# Reshaping a nanobody against a P-II nitrogen regulator

Our target is a bacterial P-II family nitrogen regulator.

Target sequence: MPLTQRKLVTIIAESALESLLVRDLKRLGVSGYTVADVRGEGARGKRKGDWDQNRTICLTSICQSPLAHAILDHLAATYFEDYAIVAYLSDVDVHRANKF

Starting nanobody, numbered straight along the chain: EVQLVESGGGLVQAGDSLRLSCTASGRTSRILYMAWFRQAPGKEREFVSVIYLKYGAADYADSVRGRFSISADSAKNTVYLQMNSLKPEDTAVYYCAVGNSPFYREILNSEGIDHWGQGTQVTVSS

The predicted pose of the binder on its target:
């Protein structure tokens, strides 16, 4: 069975953005997504005593390359100025499936 | 207003290659996607390939994946469809299409297509 290359969109953001990000991804056309609670630190994400509140999520979706790039453009236009958010793409190989 | 001019169609033999082009003119700054669709005799028009112009990000219908390649030259407002290993079932009128919709599924089902070209005939003989 041949593998098909797809993009994995990864979004790391405040948990407060979850419902907005899910709404945006659904409207843009993803077929599915996964949310995980995560912890981490970036250049501006120093701990100030509330790391254990677990306020960061990692939201992922596997989708076609045009959609993945459109998602990144949307996030940049909508969230990057005002929110702590990181988004990136990875190449993944999946079994050929019409669900992605 | 946007106008689309297609070229490159023709009659070829199975196994041959052909390159279609489509040049967009007019108010092109709002175009997000360009796509190719095709319509065979007696069939409904079907999706072939799409490109998100800003990054050149491409996708394909399963029936052509691995054989066809879409690319763009943004300086010329032109997209190309390189069609390799052609089969008789690829015989169709090929249409260039543009869409301003950000909604990818609407591009694939043609609901988000704003303008269509006149079509160019591709015929693949056995």
């Amino acid at each position: 069975m041949p593998l098909t290359q797809r993009k994995l969109v990864t979004i790391i953001a405040e948990s407060a953005l979850e419902s907005l990000l899910v709404r945006d991804l659904k409207r843009l056309g993803v077929s599915g997504y996964t949310v995980a609670d995560v912890r981490g630190e970036g250049a501006r994400g120093k701990r100030k005593g509330d790391w254990d509140q677990n306020r960061t999520i990692c939201l992922t979706s596997i989708c076609q390359s045009p959609l993945a790039h459109a998602i990144l453009d949307h996030l940049a236009a909508t969230y990057f100025e005002d929110y702590a958010i990181v988004a990136y793409l990875s190449d993944v190989d999946v079994h050929r499936a019409n669900k992605f | 207003e946007v106008q689309l001019v297609e070229s490159g169609g023709g009659l070829v033999q199975a196994g041959d290659s052909l390159r279609l082009s489509c040049t967009a003119s007019g108010r092109t700054s709002r175009i997000l996607y360009m796509a190719w669709f095709r319509q065979a005799p007696g069939k409904e028009r079907e999706f072939v390939s799409v490109i998100y112009l800003k990054y050149g990000a491409a996708d394909y219908a399963d029936s052509v994946r691995g054989r066809f390649s879409i690319s763009a030259d943004s300086a010329k407002n032109t997209v190309y469809l390189q069609m390799n290993s052609l089969k008789p079932e690829d015989t169709a009128v090929y249409y260039c299409a543009v869409g301003n919709s950000p909604f990818y599924r609407e591009i694939l089902n043609s609901e988000g297509i704003d303008h269509w070209g006149q079509g160019t005939q591709v015929t693949v003989s056995s």

Nothing here is measured in a lab: structures and outcomes alike are a computer model's predictions.

## 1. Y55→F

With Y55→F, the binder likely ranks alongside the starting design, our first baseline. In CDR2, the binder's Y55 lies against target H69 and D73 and hydrogen-bonds to D73. Phenylalanine keeps the packing and gives up the bond, so this hydroxyl seems dispensable. A tie leaves the baseline unchanged.

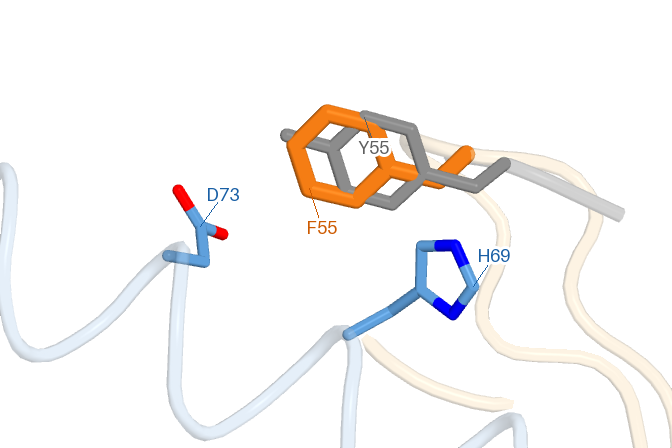
Y55→F beside target H69 and D73, with the old side chain in gray, the new one in orange and target residues in blue. Throughout, dashed lines are the polar contacts of just the one model drawn; only those that persist from model to model count as bonds in the text.

## 2. Y33→R

When Y33→R is introduced into the baseline, predicted binding declines sharply. This CDR1 tyrosine only grazes target P66 and A70, yet with arginine the model cannot place the binder reliably. Perhaps a long, charged side chain fits poorly beside those small nonpolar residues.

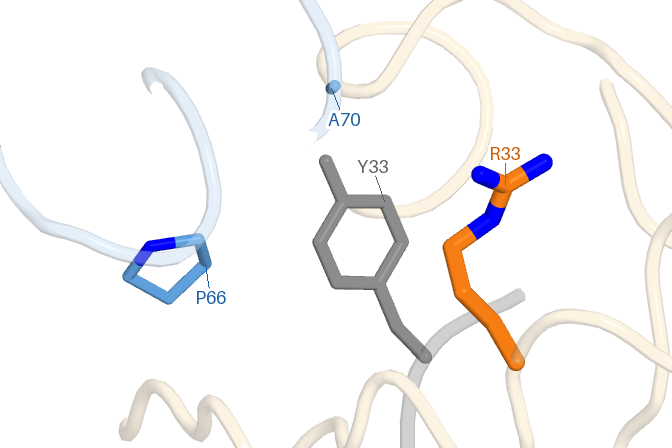
Y33→R, shown with target P66 and A70.

## 3. P102→G

For P102→G, the model expects binding to fall. Proline and glycine both just brush target L28 from CDR3, so the contacts don't explain the loss. One possibility is that proline holds the loop in a useful shape that flexible glycine lets slip.

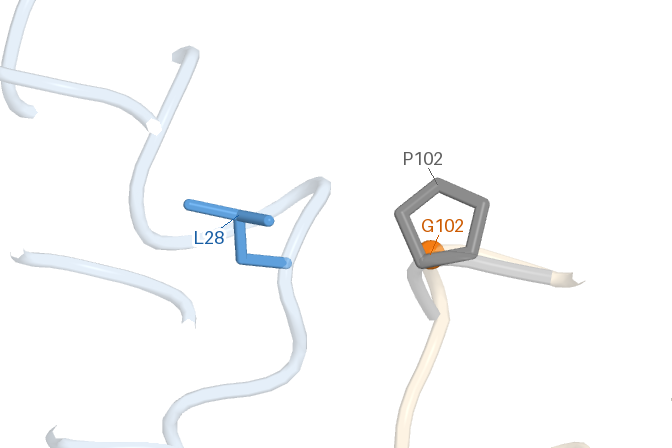
P102→G next to target L28.

## 4. G99→S

Computed scoring of G99→S places it above the baseline, and we carry it forward. Neither residue makes a lasting contact with the target. Further along CDR3, however, the binder's R105 gains a hydrogen bond to the backbone of target V30. Serine may be acting indirectly, by settling the loop.

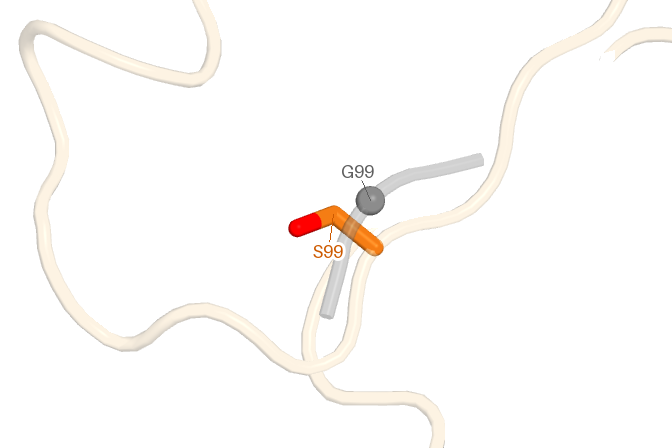
G99→S, with no target residue close enough to draw.

## 5. R105→L

Assuming the binder acquires R105→L, the complex is predicted to be less stable. The arginine rests against target G29 and hydrogen-bonds to the backbones of G29 and V30. Leucine still touches G29, but its side chain cannot form hydrogen bonds. This stretch of target loop probably prefers a polar neighbour.

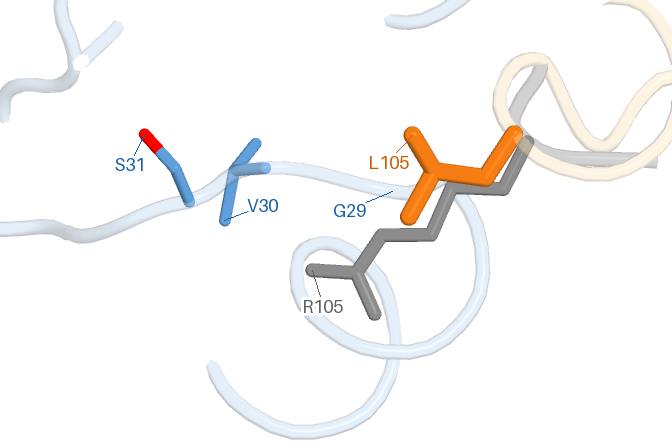
R105→L alongside target G29, V30 and S31.

## 6. F103→Q

With F103→Q, the design is expected to rank about level with the baseline, so we keep phenylalanine. Its ring leans on target R27, whereas glutamine only skims K26 through G29. The binder's R105 also loses its bond to target V30. Apparently, an aromatic ring is not essential at this CDR3 position.

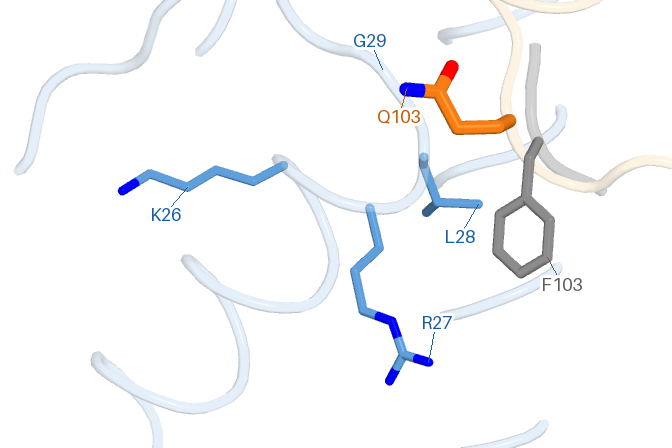
F103→Q near target K26, R27, L28 and G29.

## 7. Y52→S

When Y52→S enters the baseline, modelled binding drops steeply. Consider how much this CDR2 tyrosine does: it covers P66, H69, A70 and D73 along a target helix, and hydrogen-bonds to D73. Serine holds on to none of them.

The damage spreads, too. Binder K54 stops packing against target D73, while binder Y104 and R105 lose their bonds to target L28 and V30, respectively. A new contact between binder A57 and target P66 does not make up for it. The large ring likely helps seat the whole interface.

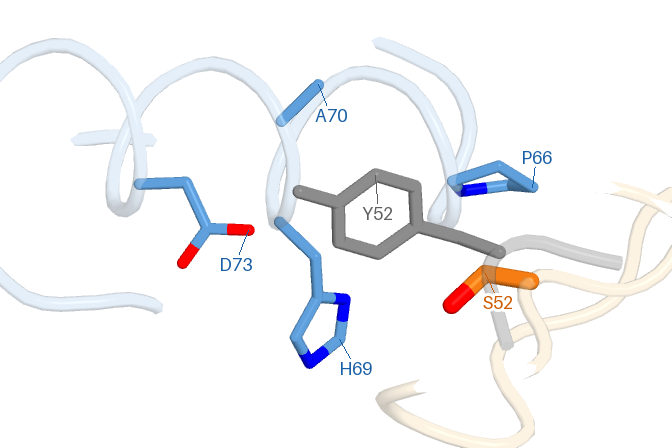
Y52→S with target P66, H69, A70 and D73.

## 8. A57→P

For A57→P, the model expects a large fall in binding. This CDR2 alanine sits against target S65 and H69, and proline keeps both contacts while adding P66. So the contacts alone would mislead us. Proline may strain the binder's backbone or crowd a tight spot.

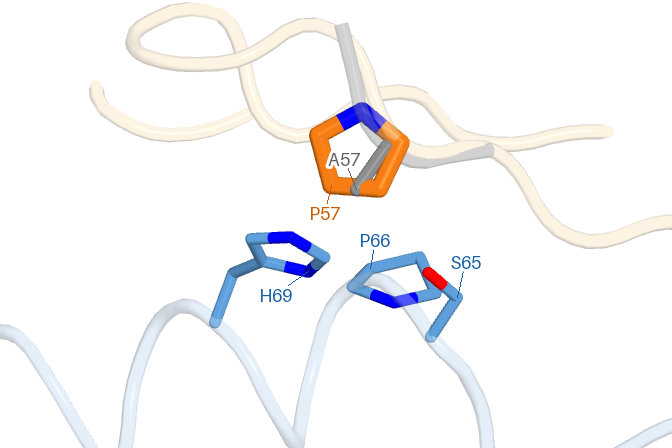
A57→P beside target S65, P66 and H69.

## 9. Y104→I

The prediction for Y104→I places it far below the baseline. The binder's Y104, in CDR3, forms a backbone-to-backbone hydrogen bond with target L28 and nestles against Q64, P66 and L67. With isoleucine, no dependable bound arrangement emerges. A shorter, branched side chain seems a poor substitute for the flat ring, hydrophobic though it is.

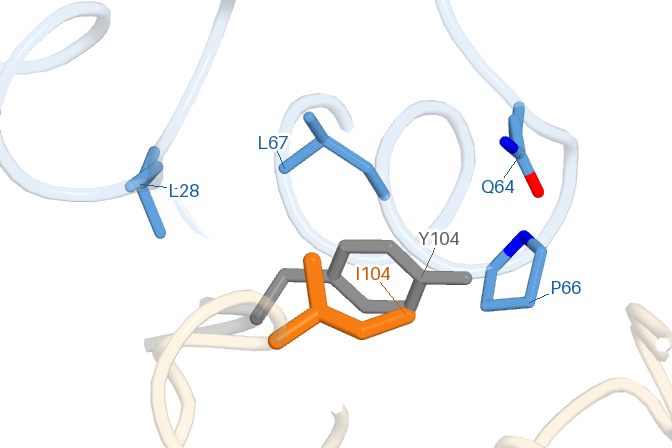
Y104→I among target L28, Q64, P66 and L67.

## 10. A57→L

If the binder acquires A57→L, the modelled complex is much less stable. Alanine fits against target S65 and H69, while leucine leaves the model unsure where the binder sits. Taken with the proline result, this suggests room for little more than a methyl group.

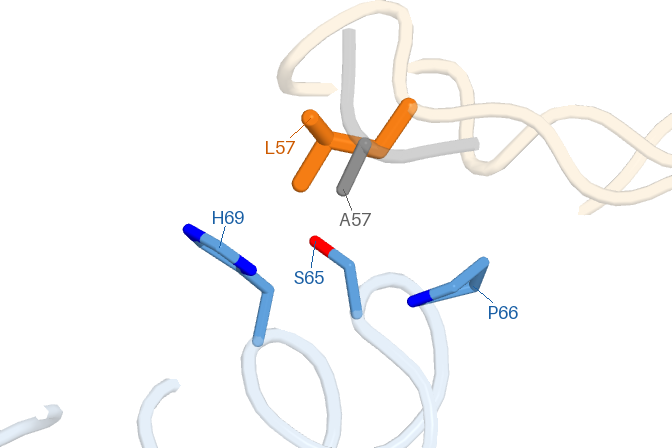
A57→L, shown with target S65, P66 and H69.

## 11. F103→N

With F103→N, the binder is predicted to rank above the baseline, and this mutation joins G99→S. Packing against target R27 gives way to a hydrogen bond with its backbone. Elsewhere, binder Y33 settles onto target P66, while binder R105 loses its bond to target V30.

Why should asparagine help when glutamine only ties? Both carry an amide, but the shorter side chain may put that group just where the target backbone can meet it.

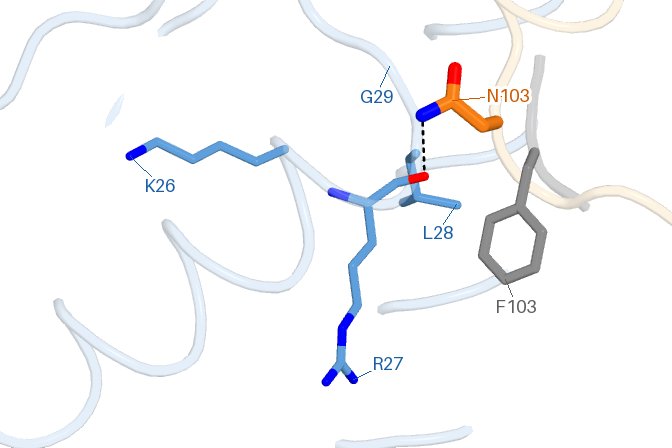
F103→N near target K26, R27, L28 and G29.

## 12. L32→K

When L32→K is introduced, predicted binding holds steady, and the baseline stays. Neither side chain consistently reaches the target from this CDR1 position. The neighbouring binder residue, Y33, loses its packing against target P66, which suggests that this contact adds little by itself.

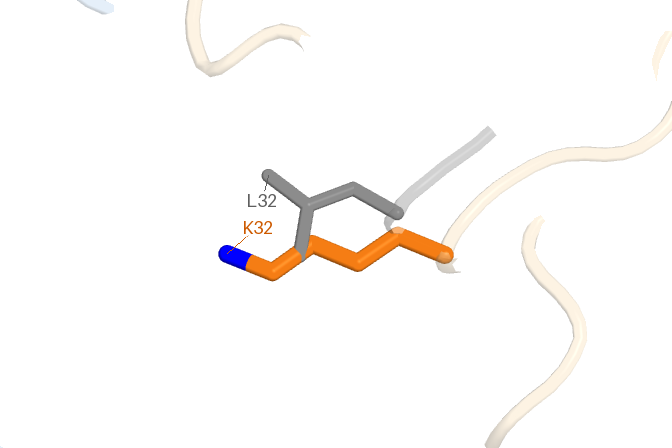
L32→K, with no target residue near enough to show.

## 13. Y104→K

For Y104→K, the model expects binding to fall a long way. Where tyrosine engages target L28, Q64, P66 and L67, lysine yields no trustworthy placement of the binder. A flexible chain probably cannot reproduce the ring's packing, and its charge may be unwelcome beside proline and leucine.

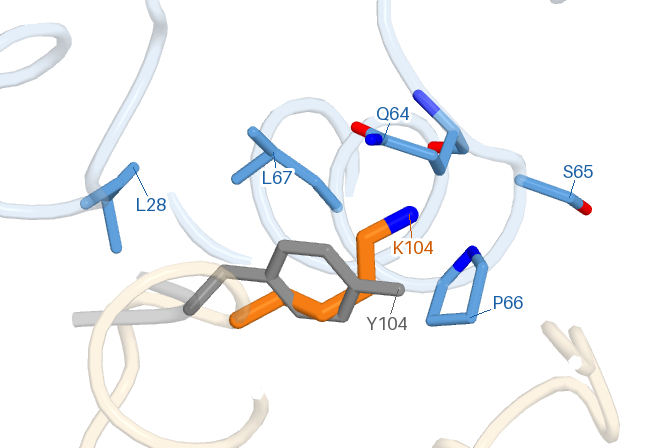
Y104→K laid onto the earlier design's pose, with target L28, Q64, S65, P66 and L67.

## 14. S110→P

Computed scoring puts S110→P above the baseline, so we keep it along with G99→S and F103→N. This CDR3 position has no persistent target contact before or after. The changes lie elsewhere: binder P102 now presses against target R27, and binder N103 against target L28, while binder R105 no longer rests on target G29. The binder's framework R65 also ceases to lie near target R6, separating like charges.

Proline may stiffen the loop in a favorable shape, though we cannot tell which of these shifts matters most.

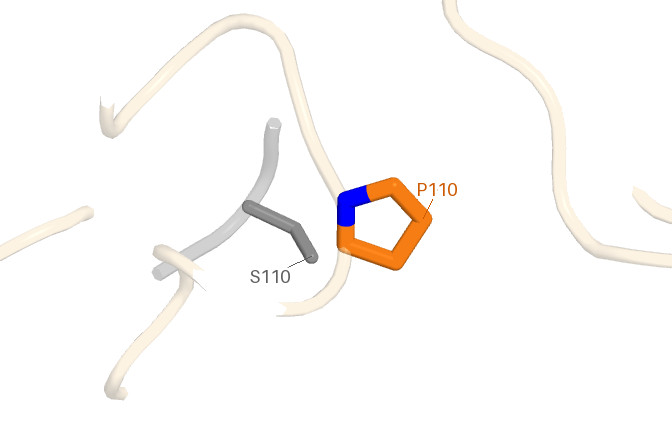
S110→P, with no target residue within drawing range.

## 15. R105→N

Assuming the binder acquires R105→N, the complex is expected to be about as stable as before, so arginine stays. In this baseline, it lies against target S31. Asparagine instead hydrogen-bonds to the backbone of target G29. Recalling leucine, we might infer that polarity matters more than charge here, though the two comparisons use different baselines.

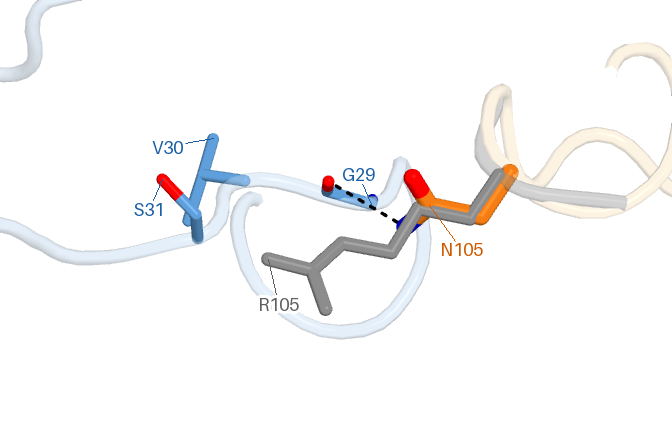
R105→N alongside target G29, V30 and S31.

## 16. K54→R

With K54→R, the design is predicted to rank alongside the baseline, and we retain lysine. Both side chains reach from CDR2 to touch target D73 and form a salt bridge with it. Either way of supplying the positive charge appears to serve.

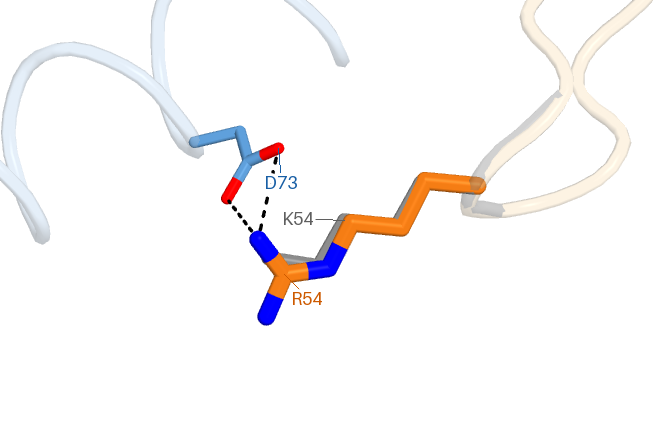
K54→R next to target D73.

## 17. Y104→N

When Y104→N is introduced into the baseline, predicted binding declines heavily. Asparagine keeps the backbone bond to target L28 and the contact with L67, but loses Q64 and P66. Binder P102 also comes away from target R27, although binder R105 regains its bond to target V30. Since the backbone bond to L28 survives, the missing ring is the likeliest cause, as with isoleucine and lysine.

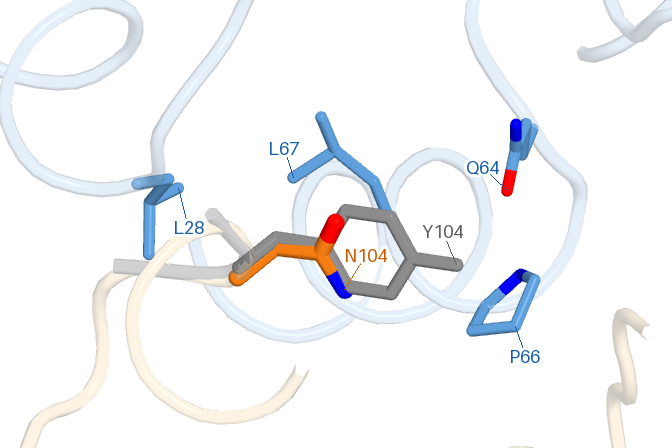
Y104→N among target L28, Q64, P66 and L67.

## What this target wants from a binder

The best design combines G99→S, F103→N and S110→P, all in CDR3. It is predicted to bind far better than the start, and its interface is modelled with confidence.

Final sequence: EVQLVESGGGLVQAGDSLRLSCTASGRTSRILYMAWFRQAPGKEREFVSVIYLKYGAADYADSVRGRFSISADSAKNTVYLQMNSLKPEDTAVYYCAVSNSPNYREILNPEGIDHWGQGTQVTVSS

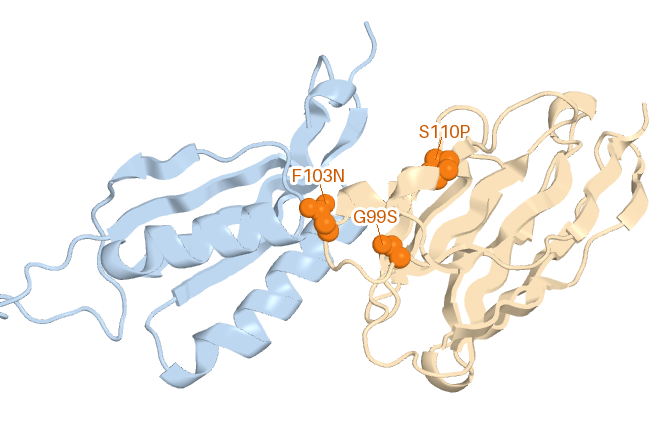
The whole final complex, with the target in pale blue, the binder in pale orange and the side chains that differ from the start as orange spheres.

Above all, the predictions favor two tyrosines on the binder. Y52 lies along the target helix from P66 to D73, and Y104 covers target Q64, P66 and L67 while bonding to the backbone of L28.

Around them, they favor a small residue at binder position 57, and accept lysine or arginine at 54 and tyrosine or phenylalanine at 55, both positions facing target D73. In CDR3, they favor asparagine at 103 to meet the backbone of target R27, and probably a polar residue at 105. Serine at 99 and prolines at 102 and 110 are preferred too, plausibly for the shape they give the loop.

The predictions argue against giving up either anchoring tyrosine, enlarging binder position 57, or putting arginine at 33, glycine at 102 or leucine at 105. And they encourage us to look beyond the contact surface, because two of the three retained mutations make no lasting contact with the target.